# A nanobody against an ETS domain-containing protein

The target is an ETS domain-containing protein, possibly just one domain of it: NGPIQLWQFLLDLLMNPNYCHVIAWTGDGWEFKLINPDKVAELWGRQKCKPKMNYEKLSRGLRYYYDKKIIIKTAGKRYVYRFICDMKQLVMSDSPSEL

The starting nanobody (VHH) is: EVQLVESGGRLVRTGGSLRLSCAASGRTFSDLNFGWFRQAPGKEREVVAAILGNSGPTWHADFVKGRFTISRDNAKNTVYLQMNSLKPEDTAVYYCAAFRFGFFISRGYVYWGQGTQVTVSS

Modelled complex:
């Protein structure tokens, strides 16, 4: 298994109802909100073995995805983002590293 | 352990409608993410639609967009595929499939039903 990417990690949290208090779909298509951005960053840090991970660093990772057409930020809404990539590849791939 | 049983497949005329059901039993239904697949004779199995979590988004393949709708009823532990404007090309065995928790931490769809036959006559 290759290292999990930030977008994959966020999607996995969104698919797991145990984390609905931390990150959730807004109900508008593939839009989601980091309800507790600091907790999301903490969980991501545990996944990557980077204990100093915080939302500022995580958000820089999200901004990198804008040029890659994976995720964009919803204008005017704090902590709200949207997946914009081809979701067939995301939900059906056995090897999701090829975006 | 999760068991999936599809039902509702039958013969319908071109232009008709049909609703497929997938009853899930076993452990927690709310932890599951679902997909509908189909396989026509001599063809590879292909994904038709998916629904992520209790309130997550749905995805539909381009060849069924506007005609098919995936949904779930958590009170009945059941997933549906509403199929409208049916065409002979939709003739296939339809399968319900599911996985728990994150897709990239798990190995994708691990629970599969036995399938239900849909036949669309010209």
């Amino acid at each position: 298994n290759g290292p999990i990417q930030l977008w994959q990690f966020l999607l996995d949290l969104l698919m797991n109802p145990n984390y609905c208090h931390v990150i959730a779909w807004t109900g508008d298509g593939w839009e989601f909100k980091l309800i507790n951005p600091d907790k999301v960053a903490e969980l991501w840090g545990r996944q990557k073995c980077k204990p100093k991970m915080n939302y500022e660093k995580l958000s820089r990772g999200l901004r990198y995805y804008y040029d890659k057409k994976i995720i964009i930020k919803t204008a005017g809404k704090r902590y709200v983002y949207r997946f914009i990539c081809d979701m067939k590849q995301l939900v059906m791939s056995d090897s999701p590293s090829e975006l | 352990e999760v068991q999936l049983v599809e039902s509702g497949g039958r013969l319908v005329r071109t232009g008709g409608s049909l609703r497929l059901s997938c009853a899930a039993s076993g452990r927690t239904f709310s932890d599951l993410n679902f997909g509908w697949f189909r396989q026509a004779p001599g063809k590879e199995r292909e994904v038709v639609a998916a629904i992520l979590g209790n309130s997550g988004p749905t995805w539909h393949a381009d060849f069924v967009k506007g005609r098919f709708t995936i949904s779930r009823d958590n009170a009945k532990n059941t997933v549906y595929l509403q199929m409208n404007s049916l065409k002979p090309e939709d003739t296939a065995v339809y399968y319900c499939a599911a996985f728990r928790f994150g897709f990239f931490i798990s190995r994708g769809y691990v629970y599969w039903g036995q399938g239900t036959q849909v036949t669309v006559s010209s």

The site is largely helical, with nonpolar target residues such as M15, W25, W30, V91 and M92 alongside the acidic D12. At the start, the binder's CDR1 loop touches target M15 and P17, CDR2 covers the two tryptophans, CDR3 lies along the helix bearing D12, and the framework meets M92. Numbering is sequential along each chain and follows no antibody scheme.

All structures and binding outcomes here are predictions from a modeled interface, not measurements. Each round mutates the baseline, the best design so far. Residues belong to the binder unless identified as the target's.

## The loops around target D12 and M15

What happens when L32→Y in CDR1 joins F104→R, I105→T and Y109→E in CDR3? The set is predicted to impair binding, so the starting design stays. In that design, F104 rests against target W7, Q8, L11, D12 and L90, and both F104 and I105 make backbone hydrogen bonds to target D12. Losing the aromatic ring may be costly, but the variant cannot be placed reliably and no single mutation can be blamed.

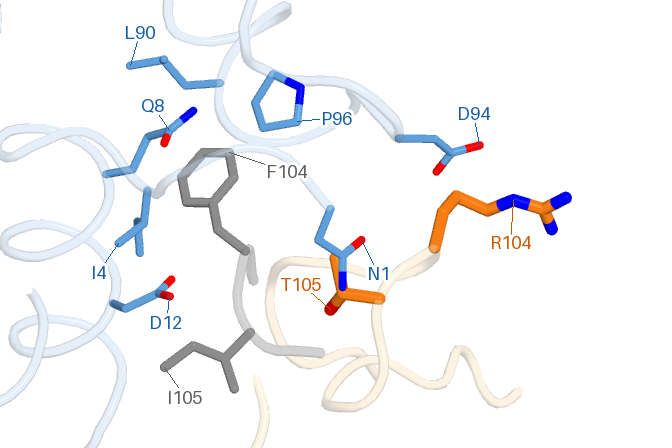
F104→R and I105→T are overlaid on the earlier pose near target Q8, D12 and L90, with old side chains gray, new ones orange and target residues blue. Each close-up shows one of several predicted models, with close polar atoms joined by dashes; the text counts only contacts that most of the models share.

What does G53→S do in CDR2? It is computed to be favorable and becomes the baseline. Glycine has no lasting contact, whereas serine hydrogen-bonds to the backbone of target M15. Neighboring N54 also gains a hydrogen bond to the backbone of target L14 and contact with target P17. A small hydroxyl seems well suited to the end of this helix, where backbone groups can be free to take a partner.

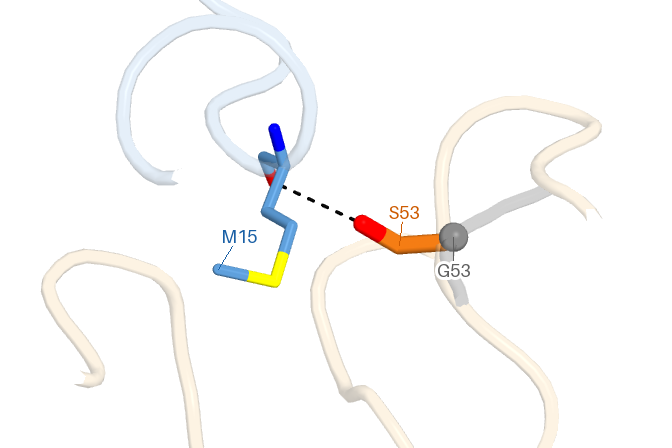
G53→S is shown beside target M15.

How does F101→H fare in CDR3? It is predicted to impair binding and is dropped. Histidine touches target M15 and N16 just as phenylalanine does, while F104 and I105 even gain contacts with target I4 and F9, respectively. The contacts do not explain the loss, though a more polar ring may be a poorer partner for methionine.

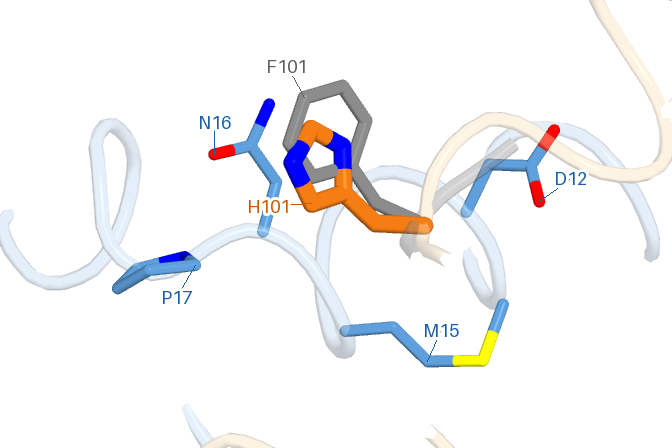
F101→H is shown with target D12, M15, N16 and P17.

What follows from D31→L and N33→W in CDR1 with F101→Y and G108→L in CDR3? This round is computed to be strongly unfavorable. In the baseline, D31 meets target P17, N33 and F101 share target M15, and G108 grazes target S95. The variant has no dependable pose. Tryptophan at 33 could crowd the methionine, but that is only one possible cause.

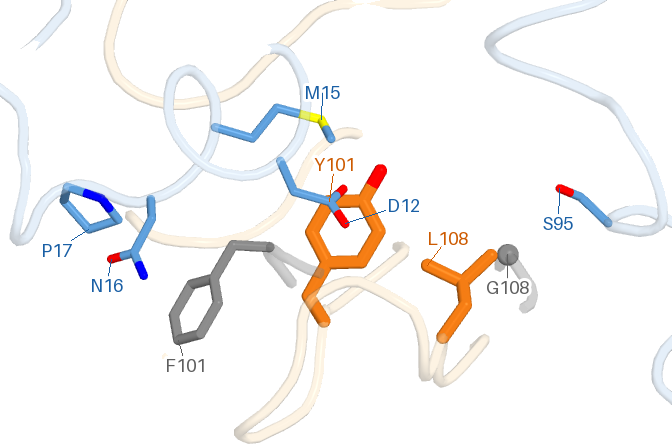
F101→Y and G108→L are overlaid on the earlier pose near target M15, N16 and S95.

Suppose CDR1 takes N33→D while CDR3 takes R107→N and G108→E: what changes? Predicted binding is greatly impaired, and no clear placement emerges. N33 normally lies against target M15, while R107 and G108 skim the target's D94–S95 stretch. All three mutations make the binder more negative, which plausibly suits neither a methionine nor an aspartate.

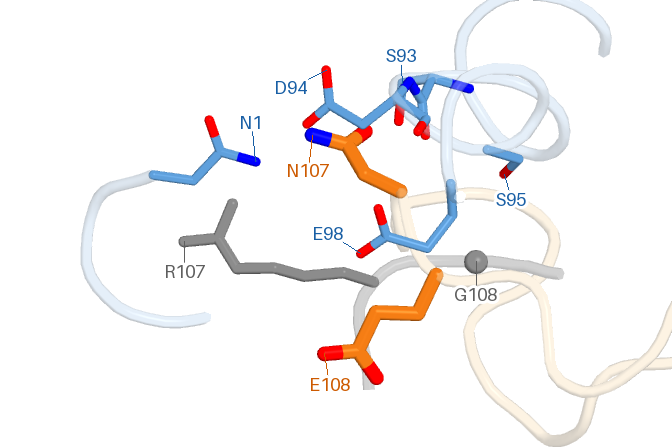
R107→N and G108→E are overlaid on the earlier pose near target S93, D94 and S95.

How does CDR3 respond to F101→L, F104→G and Y109→E? The trio is predicted to impair binding severely. It removes rings that cover target M15 and N16, the target helix from W7 to D12, and target M92, respectively. With no trustworthy pose to inspect, lost nonpolar packing is a reasonable but unproven explanation.

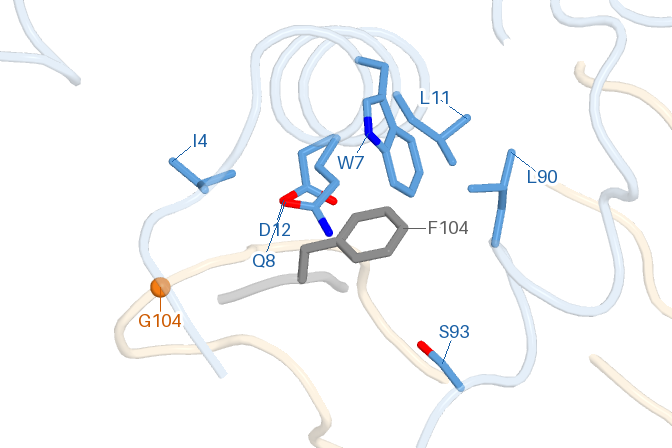
F104→G is overlaid on the earlier pose among target W7, Q8, L11, D12 and L90.

## CDR3 and the target segment from Q89 to D94

What is the effect of I105→T, R107→K, G108→R and V110→R, all in CDR3? They are predicted to improve binding, and all four enter the baseline. Where glycine only brushed the surface, R108 hydrogen-bonds to the backbone of target Q89 and L90 and lies against L90 and S93. K107 settles against target D94, while T105 and R110 have no steady partners. The backbone bonding to target D12 passes from F103 and F104 to G102. Arginine's reach and the added positive charge may both help, but their effects are not separated.

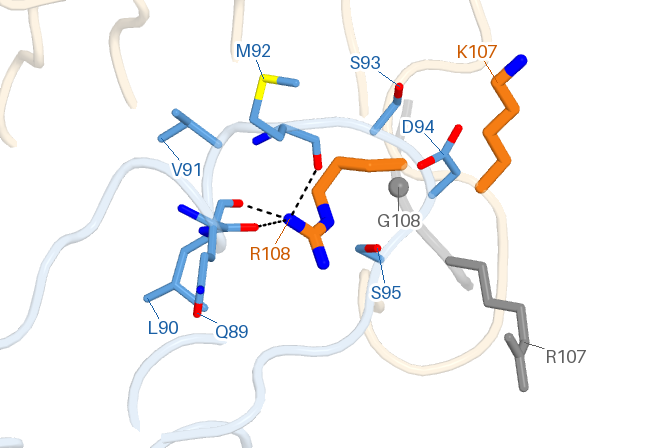
G108→R and R107→K are shown with target Q89, L90, S93 and D94.

What comes of F34→M, N54→G, F101→L and F104→R, spread over all three loops? The combination is computed to be highly unfavorable. In a shifted pose, R104 forms a salt bridge with target D12 and reaches I4 and F9. However, G54 lacks the hydrogen bond to target L14, L101 keeps only target M15, and the bonds from G102 to target D12 and R108 to target L90 disappear. Position 34 stays out of contact. The new salt bridge apparently cannot repay these losses.

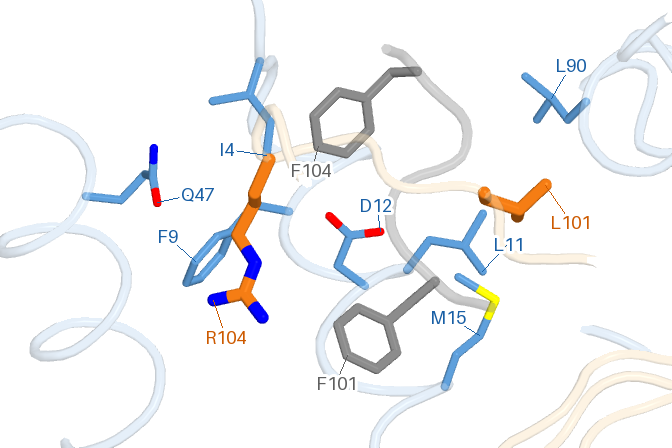
F104→R and F101→L are shown near target I4, F9, D12 and M15, with the old binder laid onto the new pose.

## CDR2 and its neighbors across the site

What does P57→M do on its own in CDR2? It is predicted to impair binding sharply. Proline nestles against target W25, G29 and W30, whereas the methionine variant finds no reliable position. Proline offers a compact ring to aromatic faces and also restricts its own backbone, so a flexible chain may forfeit both fit and loop shape.

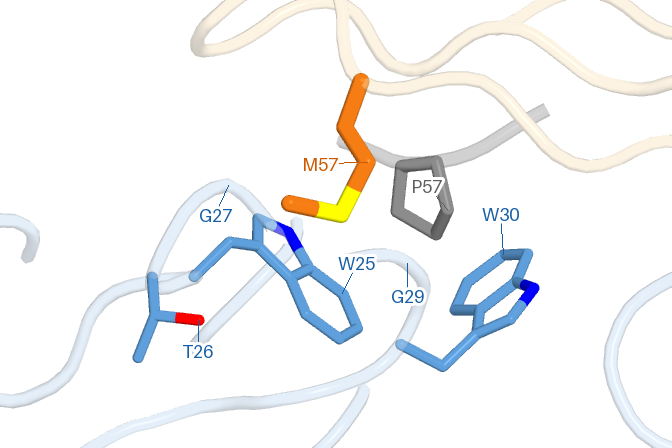
P57→M is shown with target W25, G29 and W30.

How do S53→P and S55→G in CDR2 fare with K107→R in CDR3? They are computed to be markedly unfavorable. P53 still touches target M15 but has no donor to replace serine's hydrogen bond. Position 55 remains at the edge of target W25, and R107 meets target L90 instead of D94. Despite some new CDR3 packing, G102 loses its bond to target D12. The missing hydrogen bonds are plausible causes.

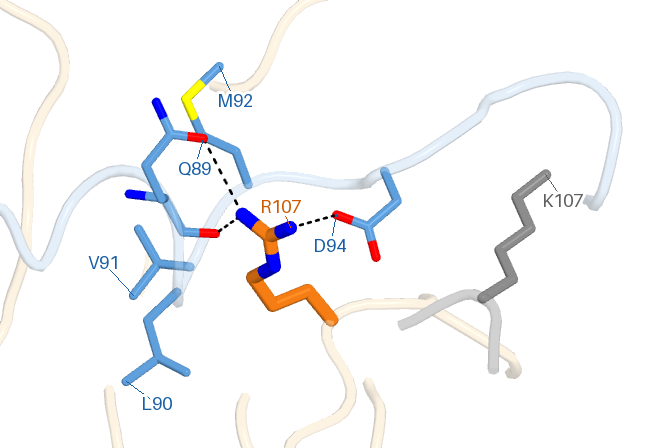
K107→R is shown near target L90 and D94, with the old binder laid onto the new pose.

What if L52→H and N54→Y in CDR2 accompany F101→Y and Y109→F in CDR3? Predicted binding is heavily impaired, and the pose is uncertain. In the baseline, L52 gives target W25 and W30 a nonpolar partner, N54 bonds to the backbone of target L14, and Y109 bonds to that of target V91. The mutations could disturb all three, besides adding a hydroxyl at 101 near target M15.

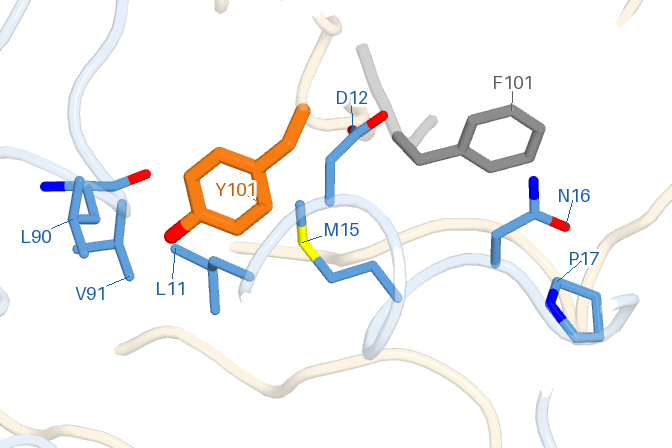
F101→Y is overlaid on the earlier pose near target M15, N16 and P17.

Where do A50→V and W59→Y in CDR2, plus F104→L and Y109→F in CDR3, leave the design? The round is computed to be unfavorable. V50 keeps target V91, and Y59 keeps target M87, K88 and V91. L104 touches target I4 instead of D12, while F109, lacking a hydroxyl, holds target M92 but loses its bond and packing with V91. F101 also leaves target M15. Even substitutions within a chemical family can remove specific contacts.

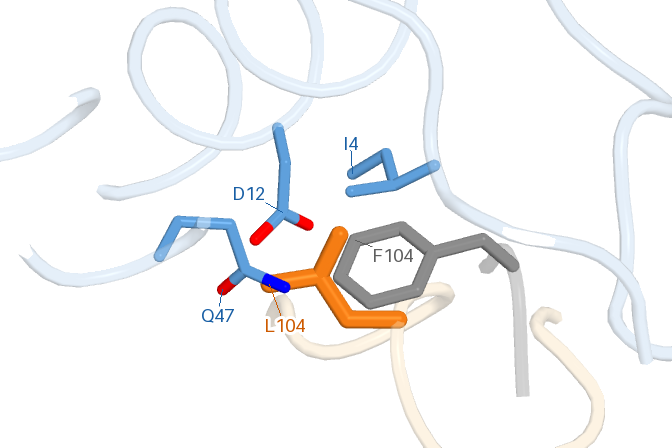
F104→L is shown with target I4, D12 and Q47.

What results from S53→Y and G56→I in CDR2 with R108→Y in CDR3? These mutations are predicted to impair binding greatly. The binder shifts, placing Y53 against target M15, N16 and P17, I56 against target G27, and Y108 against target P96 and L99. Although N33 gains a hydrogen bond to the target backbone, those from positions 53, 54 and 108 vanish. Added bulk seems a poor substitute for them.

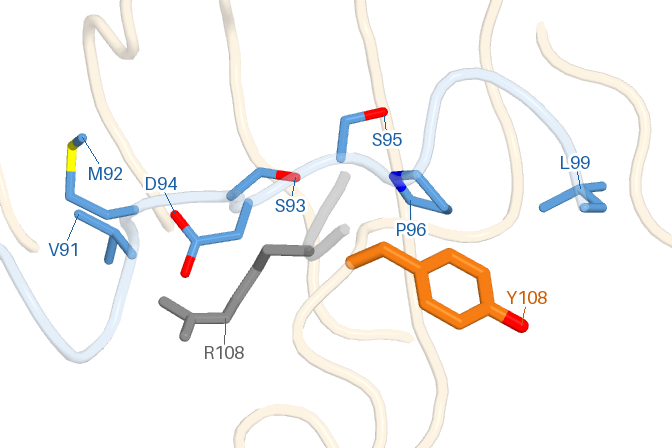
R108→Y is shown with target S93, D94, P96 and L99.

How does the binder take S53→I, N54→T and P57→F in CDR2, along with K107→Y in CDR3? The computed effect is very unfavorable, with no convincing pose. This round replaces both residues that bond to the backbone of target L14 and M15, the proline against the target's tryptophans, and the lysine beside target D94. Any of these could contribute.

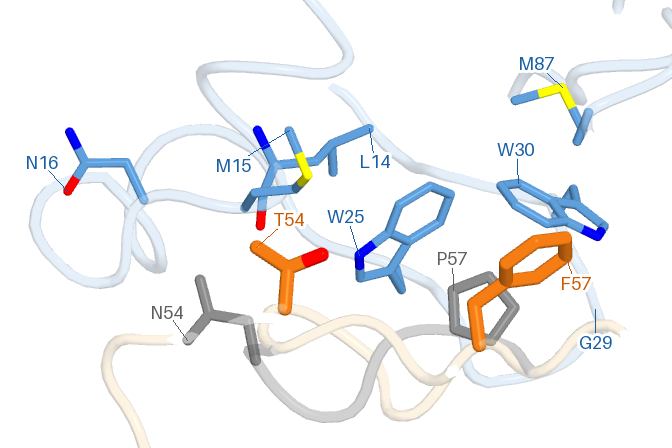
P57→F and N54→T are overlaid on the earlier pose near target L14, M15, W25 and W30.

And what of P57→V alone? It is predicted to impair binding substantially. Valine is nonpolar and close to proline in size, yet the model cannot settle on a pose to replace the fit against target W25, G29 and W30. Taken with the methionine result, this suggests that proline's ring or backbone constraint matters beyond simple hydrophobicity.

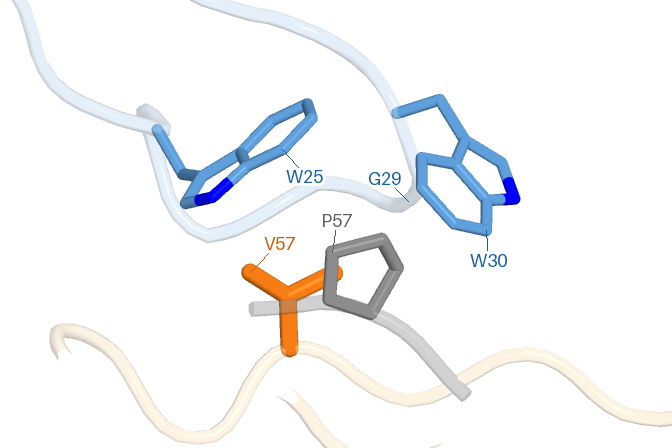
P57→V is shown beside target W25, G29 and W30.

## CDR3 and the other loops along the target's D12 helix

What do D31→G in CDR1, L52→W in CDR2, and F99→N and Y109→L in CDR3 do together? They are computed to be strongly unfavorable. W52 spreads over target M15, W30, V91 and M92, but the pose moves and the other three positions lose their contacts. S55 gains a backbone bond to target G27, while S53 and N54 lose their bonds to target M15 and L14. The larger ring may win its contacts by displacing its neighbors.

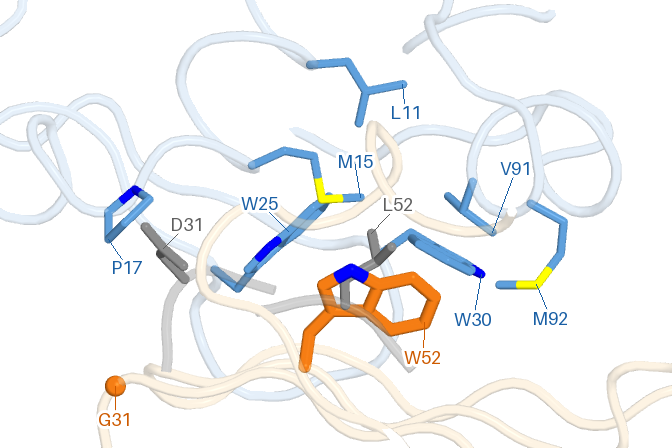
L52→W and D31→G are shown with target M15, P17, W30 and V91.

What is the outcome of S53→V in CDR2 with F99→M, F104→I and K107→N in CDR3? Binding is predicted to be badly impaired. In a shifted pose, V53 touches target M15 and P17 without serine's hydrogen bond, and N54 loses its bond to target L14, although N33 gains one to target M15. M99 keeps target M15, while I104 and N107 only graze the surface. Disruption of the S53–N54 pair is again a possible cause.

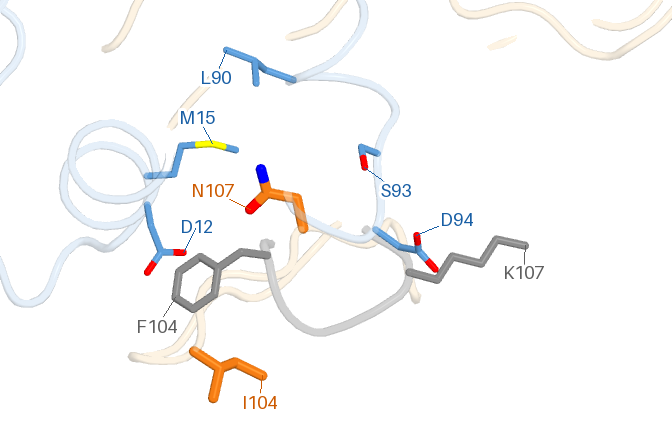
F104→I and K107→N are shown near target D12, S93 and D94, with the old binder laid onto the new pose.

How do F104→I, S106→G and Y109→E fare within CDR3? They are predicted to improve binding and are carried forward. The pose shifts, and I104 lies against target I4, F9 and D12 with a backbone hydrogen bond to D12, the only one of these that F104 packed against. G106 stays out of contact, and E109 gives up target V91 and M92. F99 trades target M15 for V91, and F101 trades target N16 for L11. Both F104→I and Y109→E also occur in unfavorable sets, so a group's outcome cannot be assigned to each member.

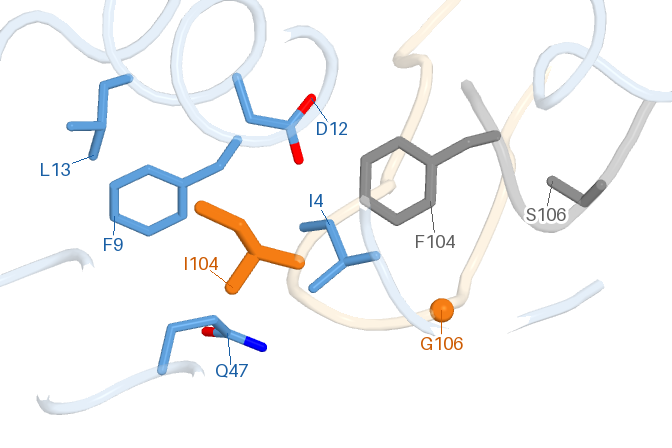
F104→I and S106→G are shown near target I4, F9 and D12, with the old binder laid onto the new pose.

## The interface as a whole

This baseline is the best design overall and is predicted to bind far better than the start. It carries G53→S, F104→I, I105→T, S106→G, R107→K, G108→R, Y109→E and V110→R.

Its sequence is: EVQLVESGGRLVRTGGSLRLSCAASGRTFSDLNFGWFRQAPGKEREVVAAILSNSGPTWHADFVKGRFTISRDNAKNTVYLQMNSLKPEDTAVYYCAAFRFGFITGKRERYWGQGTQVTVSS

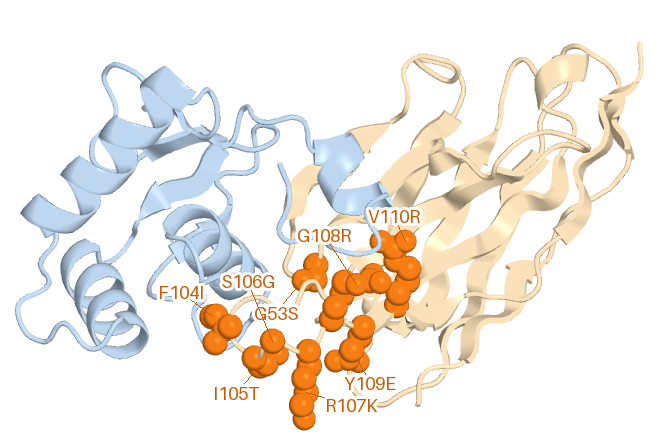
The final complex shows the target in pale blue and the binder in pale orange, with side chains that differ from the start as orange spheres.

In CDR2, the predictions favor small polar side chains, S53 and N54, bonding to the backbone of target M15 and L14. They also favor proline at 57 against target W25 and W30, with L52 alongside. Positions 53 and 57 have direct support from single mutations, as does the preference for phenylalanine over histidine at 101.

In CDR3, the predictions favor nonpolar side chains over the target's helices: F99 on target V91, F101 on target L11, M15 and L90, and F103 and I104 around target I4 and D12. That aspartate is met by backbone hydrogen bonds. Arginines suit the edge of the site, where R108 ends up bonding to the backbone of target D94, and R110 to that of target V91 and M92, though they arrive as part of a group.

The predictions argue against replacing P57, trading the hydrogen bonds at 53 and 54 for bulk, or making positions 33, 107 and 108 jointly more negative. Arginine or glycine at 104 appears only in unfavorable sets. Overall, they favor a binder that covers the nonpolar patch around target M15 while keeping its hydrogen bonds to the target backbone on either side.